The target is a thioredoxin domain-containing protein from Actinomycetes.

Target sequence: MTPRARRLTAGLALACSVVLGTAGCSSLRGTDDGVTYIQGGGAVSEYAPDEREEPVVLRDQPTTTGGTVSIEPGTVTVVNVWWSGCGPCRTEMPLLTEADRELGDSVDFVGINIRDTSATQAATFERARGVDYPSIYAPDGRALLAFSGSVAPQTMPSTAVLDTEGRVAAVISGEIPSKQTLLDVVETVVEEG

Starting minibinder, 63 residues: QPDEDLSDLSDEEKRRLAAIIPPAQFGIPGNPPSEREYRAQRRAFASVPEALEQFEALARAAQ

This is the structural model for those sequences.
């Protein structure tokens, strides 16, 4: 009688180390169904089309330069929330300007200036940083109410990417880590539509 | 209109706004609200005391 040695490699590697895989660092509570990751000093949250909520619409808003601008469905839109006392805002503005130029007419860039008590001071700050897209002048932050039916930008700075239906497709909370991060997020949204 | 109150908004609208604006304006460490900004927040949210509590917590975290 020849004994058969069968080794059942029972994977009793019950190293349900899966439990330890929760070292995710972001706790963005408004992003239950989104994908969130940390890169540099900021968190990026992305939402699939079926997870996106109410459109963001702002019509005929006063700008820092005396004209008006609208945020409305039709074009993928990058919305940057900032104020002149914000060091990280100053640091990221050149990369926003470069991304705007590279994306061209495919994507609209619109700032929302809050907390500045002078539109002229806000405009001077933008000009000094080479920003050439418009910013809504909303020193009391009221323009942010347009996000109340959706995921809102809640950090300084914050950057929202709106899809062609005006819905929040992504939020970058804090300073944008790099131009490439912004371009990757935006191009994903552009490719959907 | 930096010192304008939000009297055209309902208390419910002010609650929604309070979840967005104070974090967006004052949520960065090392940049706490000025005395003027404190007064403006107290005026804007006077009818919504839970919003003021949230604002003061953010302001303390900002140092």
């Amino acid at each position: 009688m020849t004994p058969r040695a069968r080794r059942l490699t029972a994977g009793l590697a019950l190293a349900c180390s899966v439990v330890l895989g929760t070292a995710g660092c972001s706790s963005l509570r408004g992003t239950d169904d989104g994908v969130t990751y940390i890169q540099g000093g900021g968190a990026v949250s992305e939402y699939a089309p079926d997870e996106r909520e109410e459109p963001v619409v702002l019509r005929d808003q006063p700008t820092t330069t005396g004209g008006t601008v609208s945020i409305e469905p039709g074009t993928v839109t990058v919305v940057n929330v900032w104020w002149s006392g914000c060091g990280p805002c100053r640091t990221e503005m050149p990369l926003l300007t470069e991304a705007d130029r590279e994306l061209g007419d495919s994507v609209d860039f619109v700032g929302i200036n809050i907390r500045d008590t002078s539109a002229t001071q806000a405009a001077t700050f933008e000009r000094a940083r080479g920003v050439d897209y418009p910013s809504i002048y909303a020193p009391d932050g009221r323009a942010l109410l347009a996000f109340s039916g959706s995921v809102a930008p809640q950090t300084m700075p914050s950057t929202a990417v709106l899809d062609t239906e005006g819905r929040v497709a992504a939020v970058i909370s804090g300073e944008i880590p790099s131009k490439q991060t912004l371009l990757d997020v935006v191009e994903t949204v552009v490719e959907e539509g | 209109q930096p010192d304008e109150d939000l009297s055209d908004l309902s208390d419910e609208e002010k609650r929604r706004l309070a979840a967005i604006i104070p974090p967006a304006q004052f949520g960065i460490p090392g940049n706490p609200p000025s005395e003027r900004e404190y007064r403006a927040q107290r005026r804007a949210f006077a009818s919504v005391p839970e919003a003021l509590e949230q604002f003061e917590a953010l302001a303390r975290a900002a140092q």

All structures and binding outcomes described here are computed predictions, and none comes from an experiment.

## A24V

Does A24V make a worse binder than the starting design? No, it is predicted to bind better.

In the binder's first helix, Ala24 only grazes a cluster of target residues that includes Ile114, Leu144 and Gln154. Valine adds two methyl groups and settles against Ile114 and Gln154, probably filling space that alanine leaves empty. This variant becomes the incumbent, the best design so far and the basis for the next substitution.

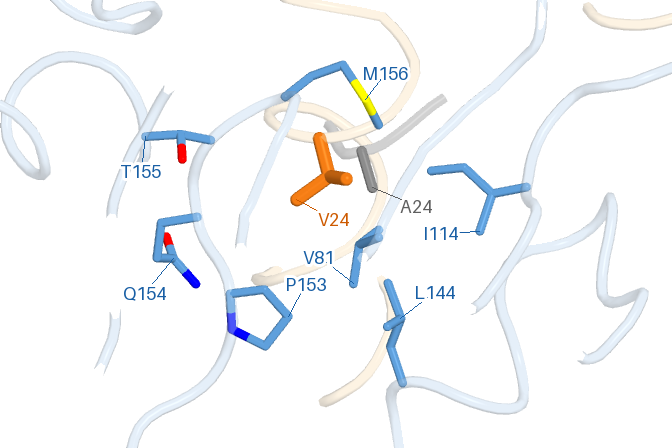
A24V is shown with the old side chain in gray, the new one in orange and target residues, including Ile114, Leu144 and Gln154, in blue. In every panel, a dashed line is a polar contact in that particular model; the text goes by what most predictions agree on, which may be fewer bonds.

## L17F

Is the L17F variant worth pursuing for binding? No, it is predicted to bind worse than the incumbent.

Leu17, also in the first helix, rests against the target's Arg142 and Leu145. With phenylalanine, the complex cannot be modelled reliably, so its contacts are unknown. The rigid ring may fit poorly where a branched leucine sits well, even though both are hydrophobic. Leu17 stays.

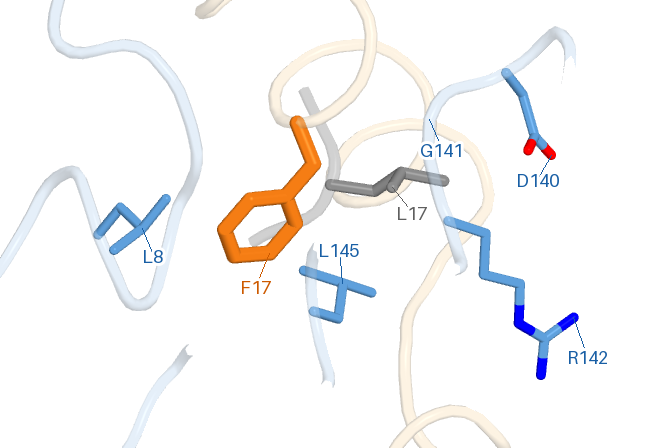
L17F is shown near target residues including Gly141, Arg142 and Leu145.

## V24S

Is it true that the V24S variant and the incumbent bind about equally? No, the variant is expected to bind worse.

Serine replaces the nonpolar bulk that meets the target's Ile114 and Gln154 with a small polar group, and no dependable binding arrangement emerges. Since valine outperforms both alanine and serine, the site seems to reward some hydrophobic volume. The binder keeps Val24.

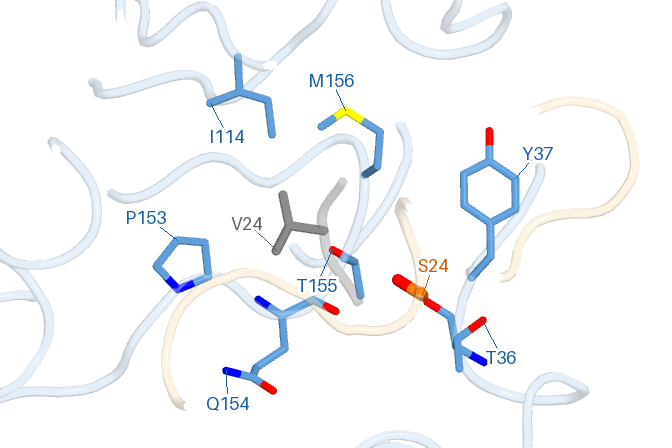
V24S is laid onto the earlier design's pose, among target residues including Ile114, Pro153 and Gln154.

## F26L

Does F26L leave the target bound more firmly than the incumbent does? No, less firmly, according to the prediction.

Phe26 in the first helix lies against the target's Arg115, the kind of pairing in which an aromatic face can stabilize a positive charge. Leucine finds no lasting contact. The binder's neighboring Gln25 also loses its packing with target Ile114 and Arg115 and its hydrogen bond to the Pro139 backbone, suggesting that the ring supports this whole patch. Phe26 is retained.

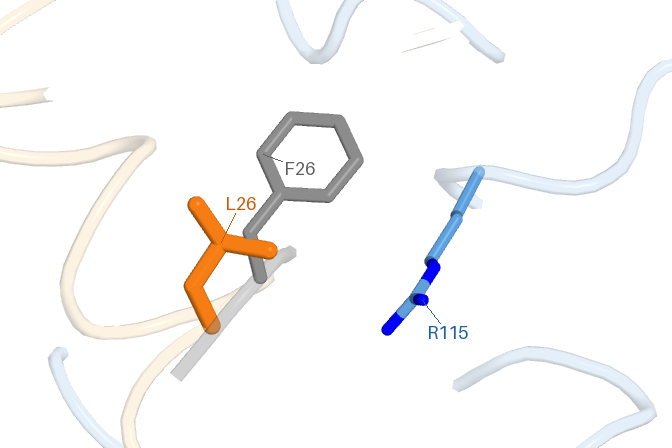
F26L is shown with the target's Arg115.

## Q25F

Is it true or false that Q25F weakens binding? False, the modelled binding becomes stronger.

Gln25, in the first helix, touches target Ile114 and Arg115 and hydrogen-bonds to the backbone of Pro139. Phenylalanine gives up that bond, keeps the packing and a backbone hydrogen bond to Arg115, and extends onto target Asp140 and Gly141. The broader contact plausibly outweighs the lost polar link.

Elsewhere, binder Glu13, Pro23 and Asn31 gain contacts with target Leu145, Gln154 and Gly85, respectively, while binder Phe26 and Pro32 lose theirs with target Arg115. The substitution is carried forward.

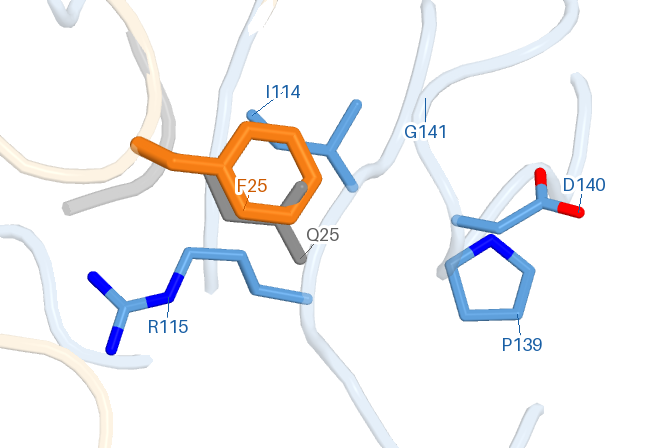
Q25F is shown with the target's Ile114, Arg115, Pro139, Asp140 and Gly141.

## P23N

What does P23N do to complex formation? It is predicted to disfavor it.

Pro23 in the first helix leans on the target's Gln154. Asparagine preserves that contact and adds a hydrogen bond, while packing changes elsewhere are mixed, including the loss of binder Ile28 against target Trp83. A new hydrogen bond need not be a net gain, since it replaces bonds to water, and proline's rigidity may matter more here. The incumbent stands.

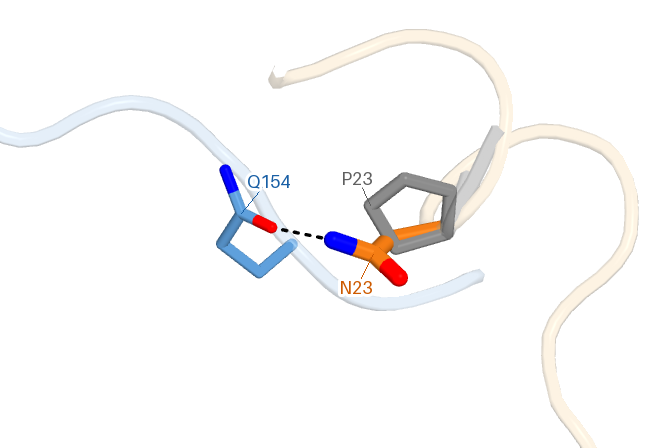
P23N is shown beside the target's Gln154.

## D11P

After D11P, is the design a worse binder than the incumbent? No, its predicted binding is about the same.

Neither aspartate nor proline makes a persistent target contact from this position early in the first helix, where proline is generally easier to accommodate than in a helix's middle. Binder Leu9 loses contact with target Leu145 at no evident cost. The substitution is not adopted.

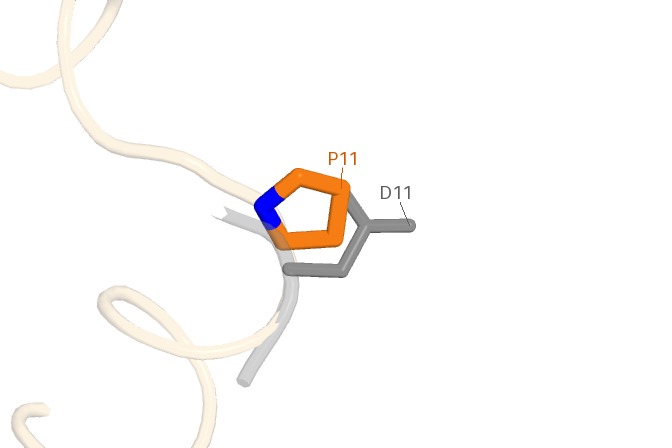
D11P is shown with no target residue close enough to draw.

## P33S

Is P33S worth pursuing? Not for binding, which is computed to be essentially unchanged.

Pro33, in the loop between the binder's first two helices, only brushes the target's Arg115. Serine forms a hydrogen bond to that arginine, while binder Asn31 loses one to the backbone of target Gly85. The gain and loss may cancel, and the incumbent keeps its proline.

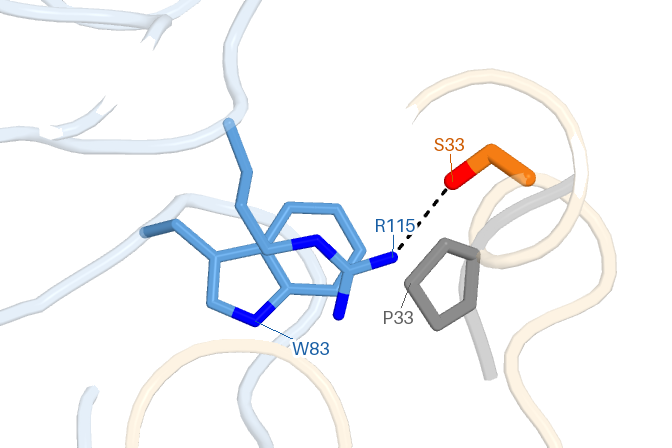
P33S is shown with the target's Trp83 and Arg115.

## P33Y

Do the P33Y variant and the incumbent bind about equally? No, the variant is predicted to bind far worse.

Tyrosine, like proline, hardly reaches target Arg115, but the binder shifts on the target. It gains contacts around target Gln154 while losing others, including binder Arg16 with target Ser148 and binder Val24 with target Pro153. Proline may help shape the loop, a role for which serine's hydrogen bond could compensate but tyrosine apparently cannot. The variant is dropped.

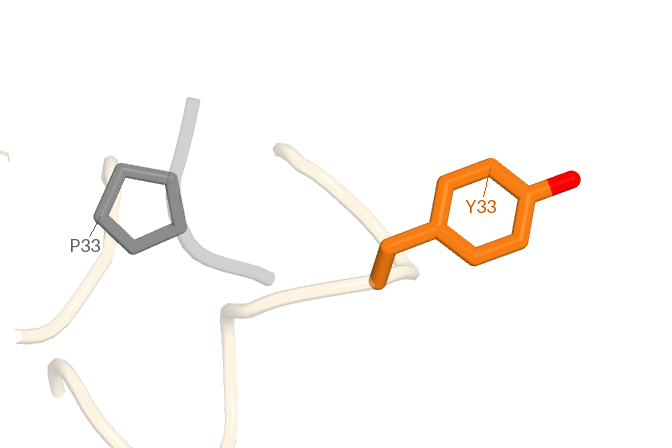
P33Y is shown with the old binder laid onto the new pose and no target residue close enough to draw.

## L6V

Would L6V hold the target more firmly than the incumbent does? No, the expected hold is weaker.

Leu6, in the binder's opening loop, nestles against the target's Arg142. Valine is one carbon shorter and keeps no regular target contact, so reach seems to matter as well as hydrophobicity. Binder Leu17 picks up target Gly141, while binder Ile20 parts from target Ser148. Leu6 remains.

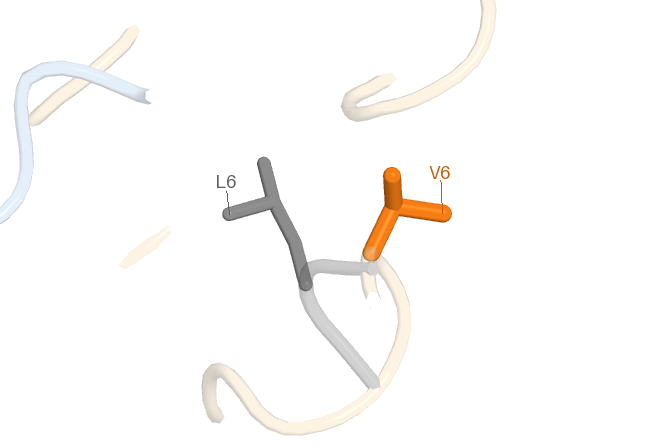
L6V is shown with the old binder overlaid on the new pose and no target residue within drawing distance.

## P33A

Is it true or false that P33A makes a weaker binder? True, and the predicted loss is large.

Where proline skims target Arg115, alanine meets target Asp33 in a shifted complex. As with tyrosine, binder Pro23 and Val24 lose their respective contacts with target Gln154 and Pro153. Both a small and a large replacement fare badly, so bulk alone is an unlikely cause. Losing proline's constraint without serine's compensating bond would fit all three variants. Pro33 stays.

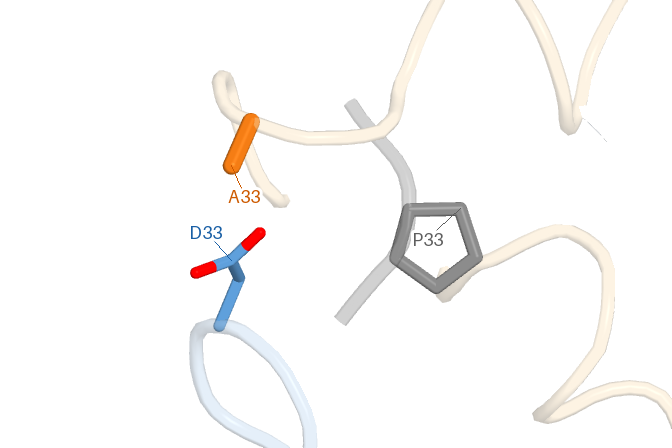
P33A is shown with the target's Asp33, the old binder laid onto the new pose.

## E13Y

How does E13Y affect complex formation? The prediction strongly disfavors it.

Glu13 in the first helix lies against the target's Leu145, presumably through the nonpolar stem of its side chain. Tyrosine might seem a natural partner for leucine, but the variant yields no trustworthy placement on the target, so contacts cannot explain the loss. The binder keeps Glu13.

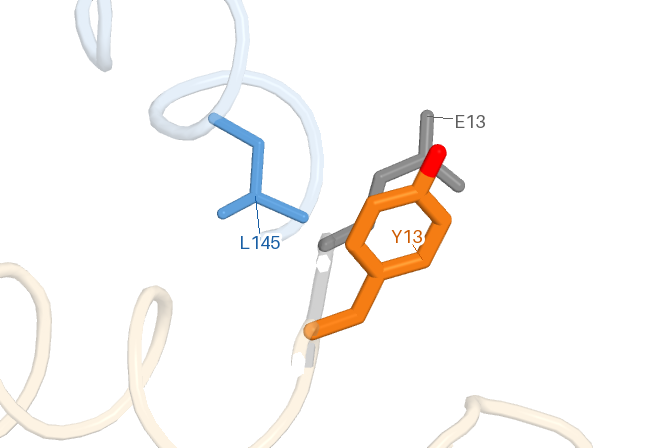
E13Y is shown beside the target's Leu145.

## E37Q

Does E37Q leave the binder worse off than the incumbent? No, modelled binding is about the same.

Glu37 in the second helix forms a salt bridge with the target's Arg115. Glutamine has a similar shape without the charge, and hydrogen-bonds to that arginine's backbone instead. One polar link appears able to stand in for the other. With nothing gained, Glu37 is retained.

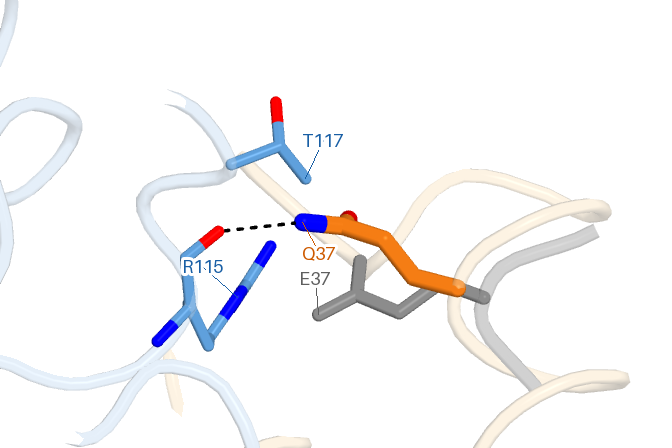
E37Q is shown with the target's Arg115 and Thr117.

## Q41Y

Is Q41Y a substitution to pursue for binding? Yes, it is predicted to bind better.

Gln41 in the second helix scarcely reaches the target's Asp140. The longer tyrosine hydrogen-bonds to that residue's backbone, probably giving this helix another anchor. The gain comes even though binder Asp5 moves near the like-charged Asp140 and binder Ile20 loses target Ser148. This variant becomes the incumbent.

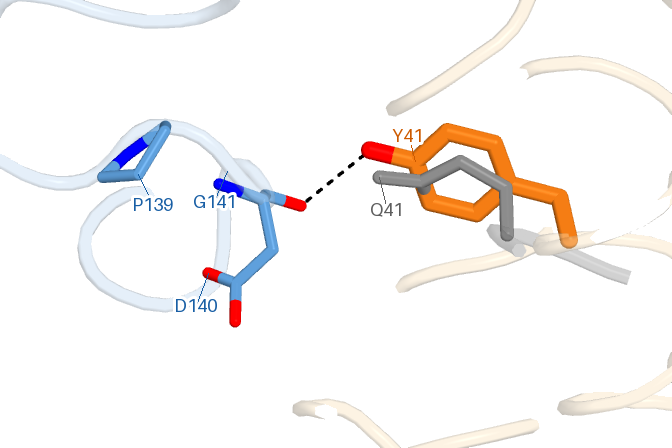
Q41Y is shown with the target's Pro139, Asp140 and Gly141.

## L9T

Is it fair to say that the L9T variant binds about as well as the incumbent? No, its computed binding is far worse.

Leu9 in the opening loop covers the target's Leu145. The smaller, more polar threonine hydrogen-bonds to target Arg142 instead, and that arginine loses both its salt bridge with binder Asp8 and its backbone hydrogen bond with binder Asp5. These losses seem to outweigh the new bond and the separation of Asp5 from target Asp140. Leu9 is kept.

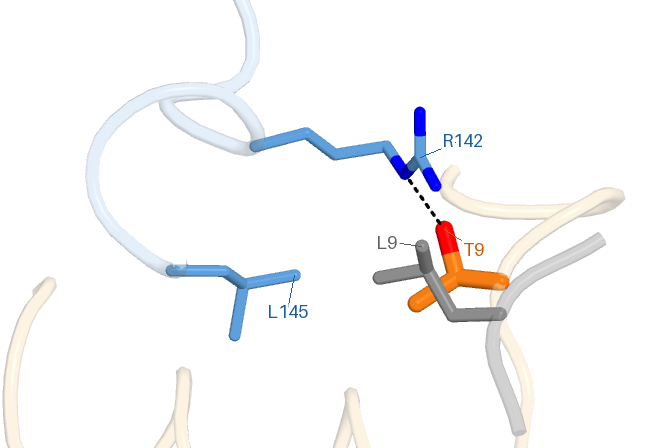
L9T is shown with the target's Arg142 and Leu145.

## A59V

With A59V, is the target held more firmly than by the incumbent? Yes, the prediction is for firmer binding.

Position 59 lies in the binder's third helix, and neither side chain keeps contact with the target. Elsewhere, binder Phe25 gains target Pro139, binder Asp5 moves away from target Asp140, and binder Pro23 loses target Gln154. Valine may adjust the binder's internal packing, but the contacts offer no direct explanation. The substitution is carried forward.

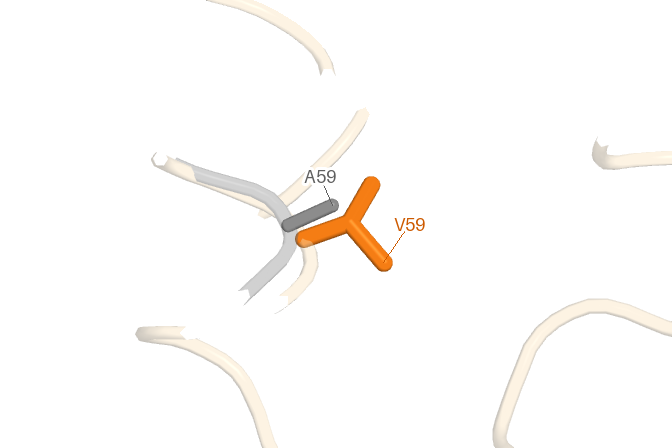
A59V is shown without target residues, none being close enough to draw.

## P22A

Is it true or false that P22A weakens binding? True, the variant is expected to be much weaker.

Neither Pro22 in the first helix nor its replacement consistently touches the target. Yet with alanine, binder Ile20, Phe25 and Ile28 lose contacts with target Ala152, Pro139 and Cys86, respectively, although new ones form with target Leu145 and Gln154. Proline probably sets a local backbone shape that positions its neighbors. The incumbent is unchanged.

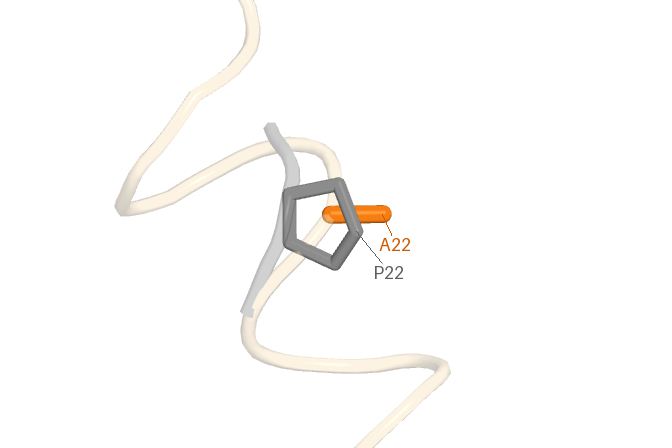
P22A is shown with no target residue near enough to include.

## A61R

What effect does A61R have on complex formation? It is predicted to have essentially none.

Like alanine, arginine at this third-helix position stays clear of steady contact with the target, and its charge is probably accommodated by water. Binder Arg16 gains a hydrogen bond to target Ser148 without apparent benefit. The substitution is left out.

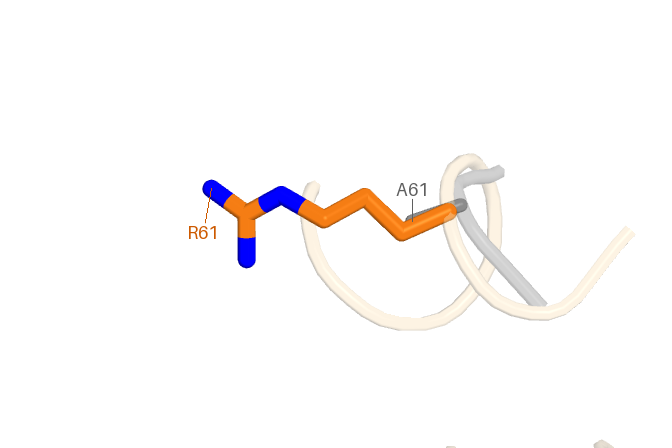
A61R is shown with no target residue in drawing range.

## The resulting design

The best design overall carries A24V+Q25F+Q41Y+A59V and is predicted to bind far better than the starting design, with a confidently modelled interface.

Final sequence: QPDEDLSDLSDEEKRRLAAIIPPVFFGIPGNPPSEREYRAYRRAFASVPEALEQFEALVRAAQ

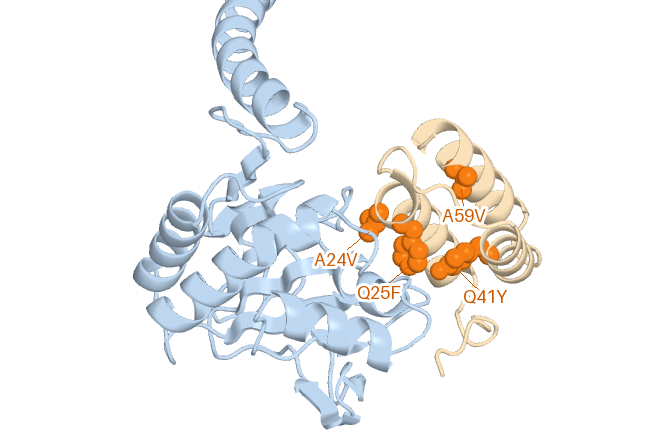
The whole final complex is shown with the target in pale blue, the binder in pale orange and the side chains that differ from the start as orange spheres.

What, then, does this target want from a binder? The predictions favor nonpolar side chains fitted closely to its loops: valine at binder position 24 against target Pro153 and Gln154, phenylalanine at 25 across target Ile114, Arg115 and Pro139 through Gly141, and another phenylalanine at 26 against Arg115. They also favor leucines at binder positions 6, 9 and 17 along the target helix bearing Arg142 and Leu145, with binder Glu13 alongside.

Polar links complete the modelled interface. Binder Asp8 pairs with target Arg142, binder Tyr41 reaches the backbone of target Asp140, and either glutamate or glutamine at binder position 37 suits target Arg115. Indirect support appears to count too, as the predictions favor the binder's Val59 and its prolines at 22, 23 and 33, with serine tolerated at 33.

They argue against shortening the binder's Leu6, putting phenylalanine at 17 or tyrosine at 13, and trading the hydrophobic residues at 9 or 24 for small polar ones. An added hydrogen bond is not enough for better predicted binding if the surrounding fit suffers.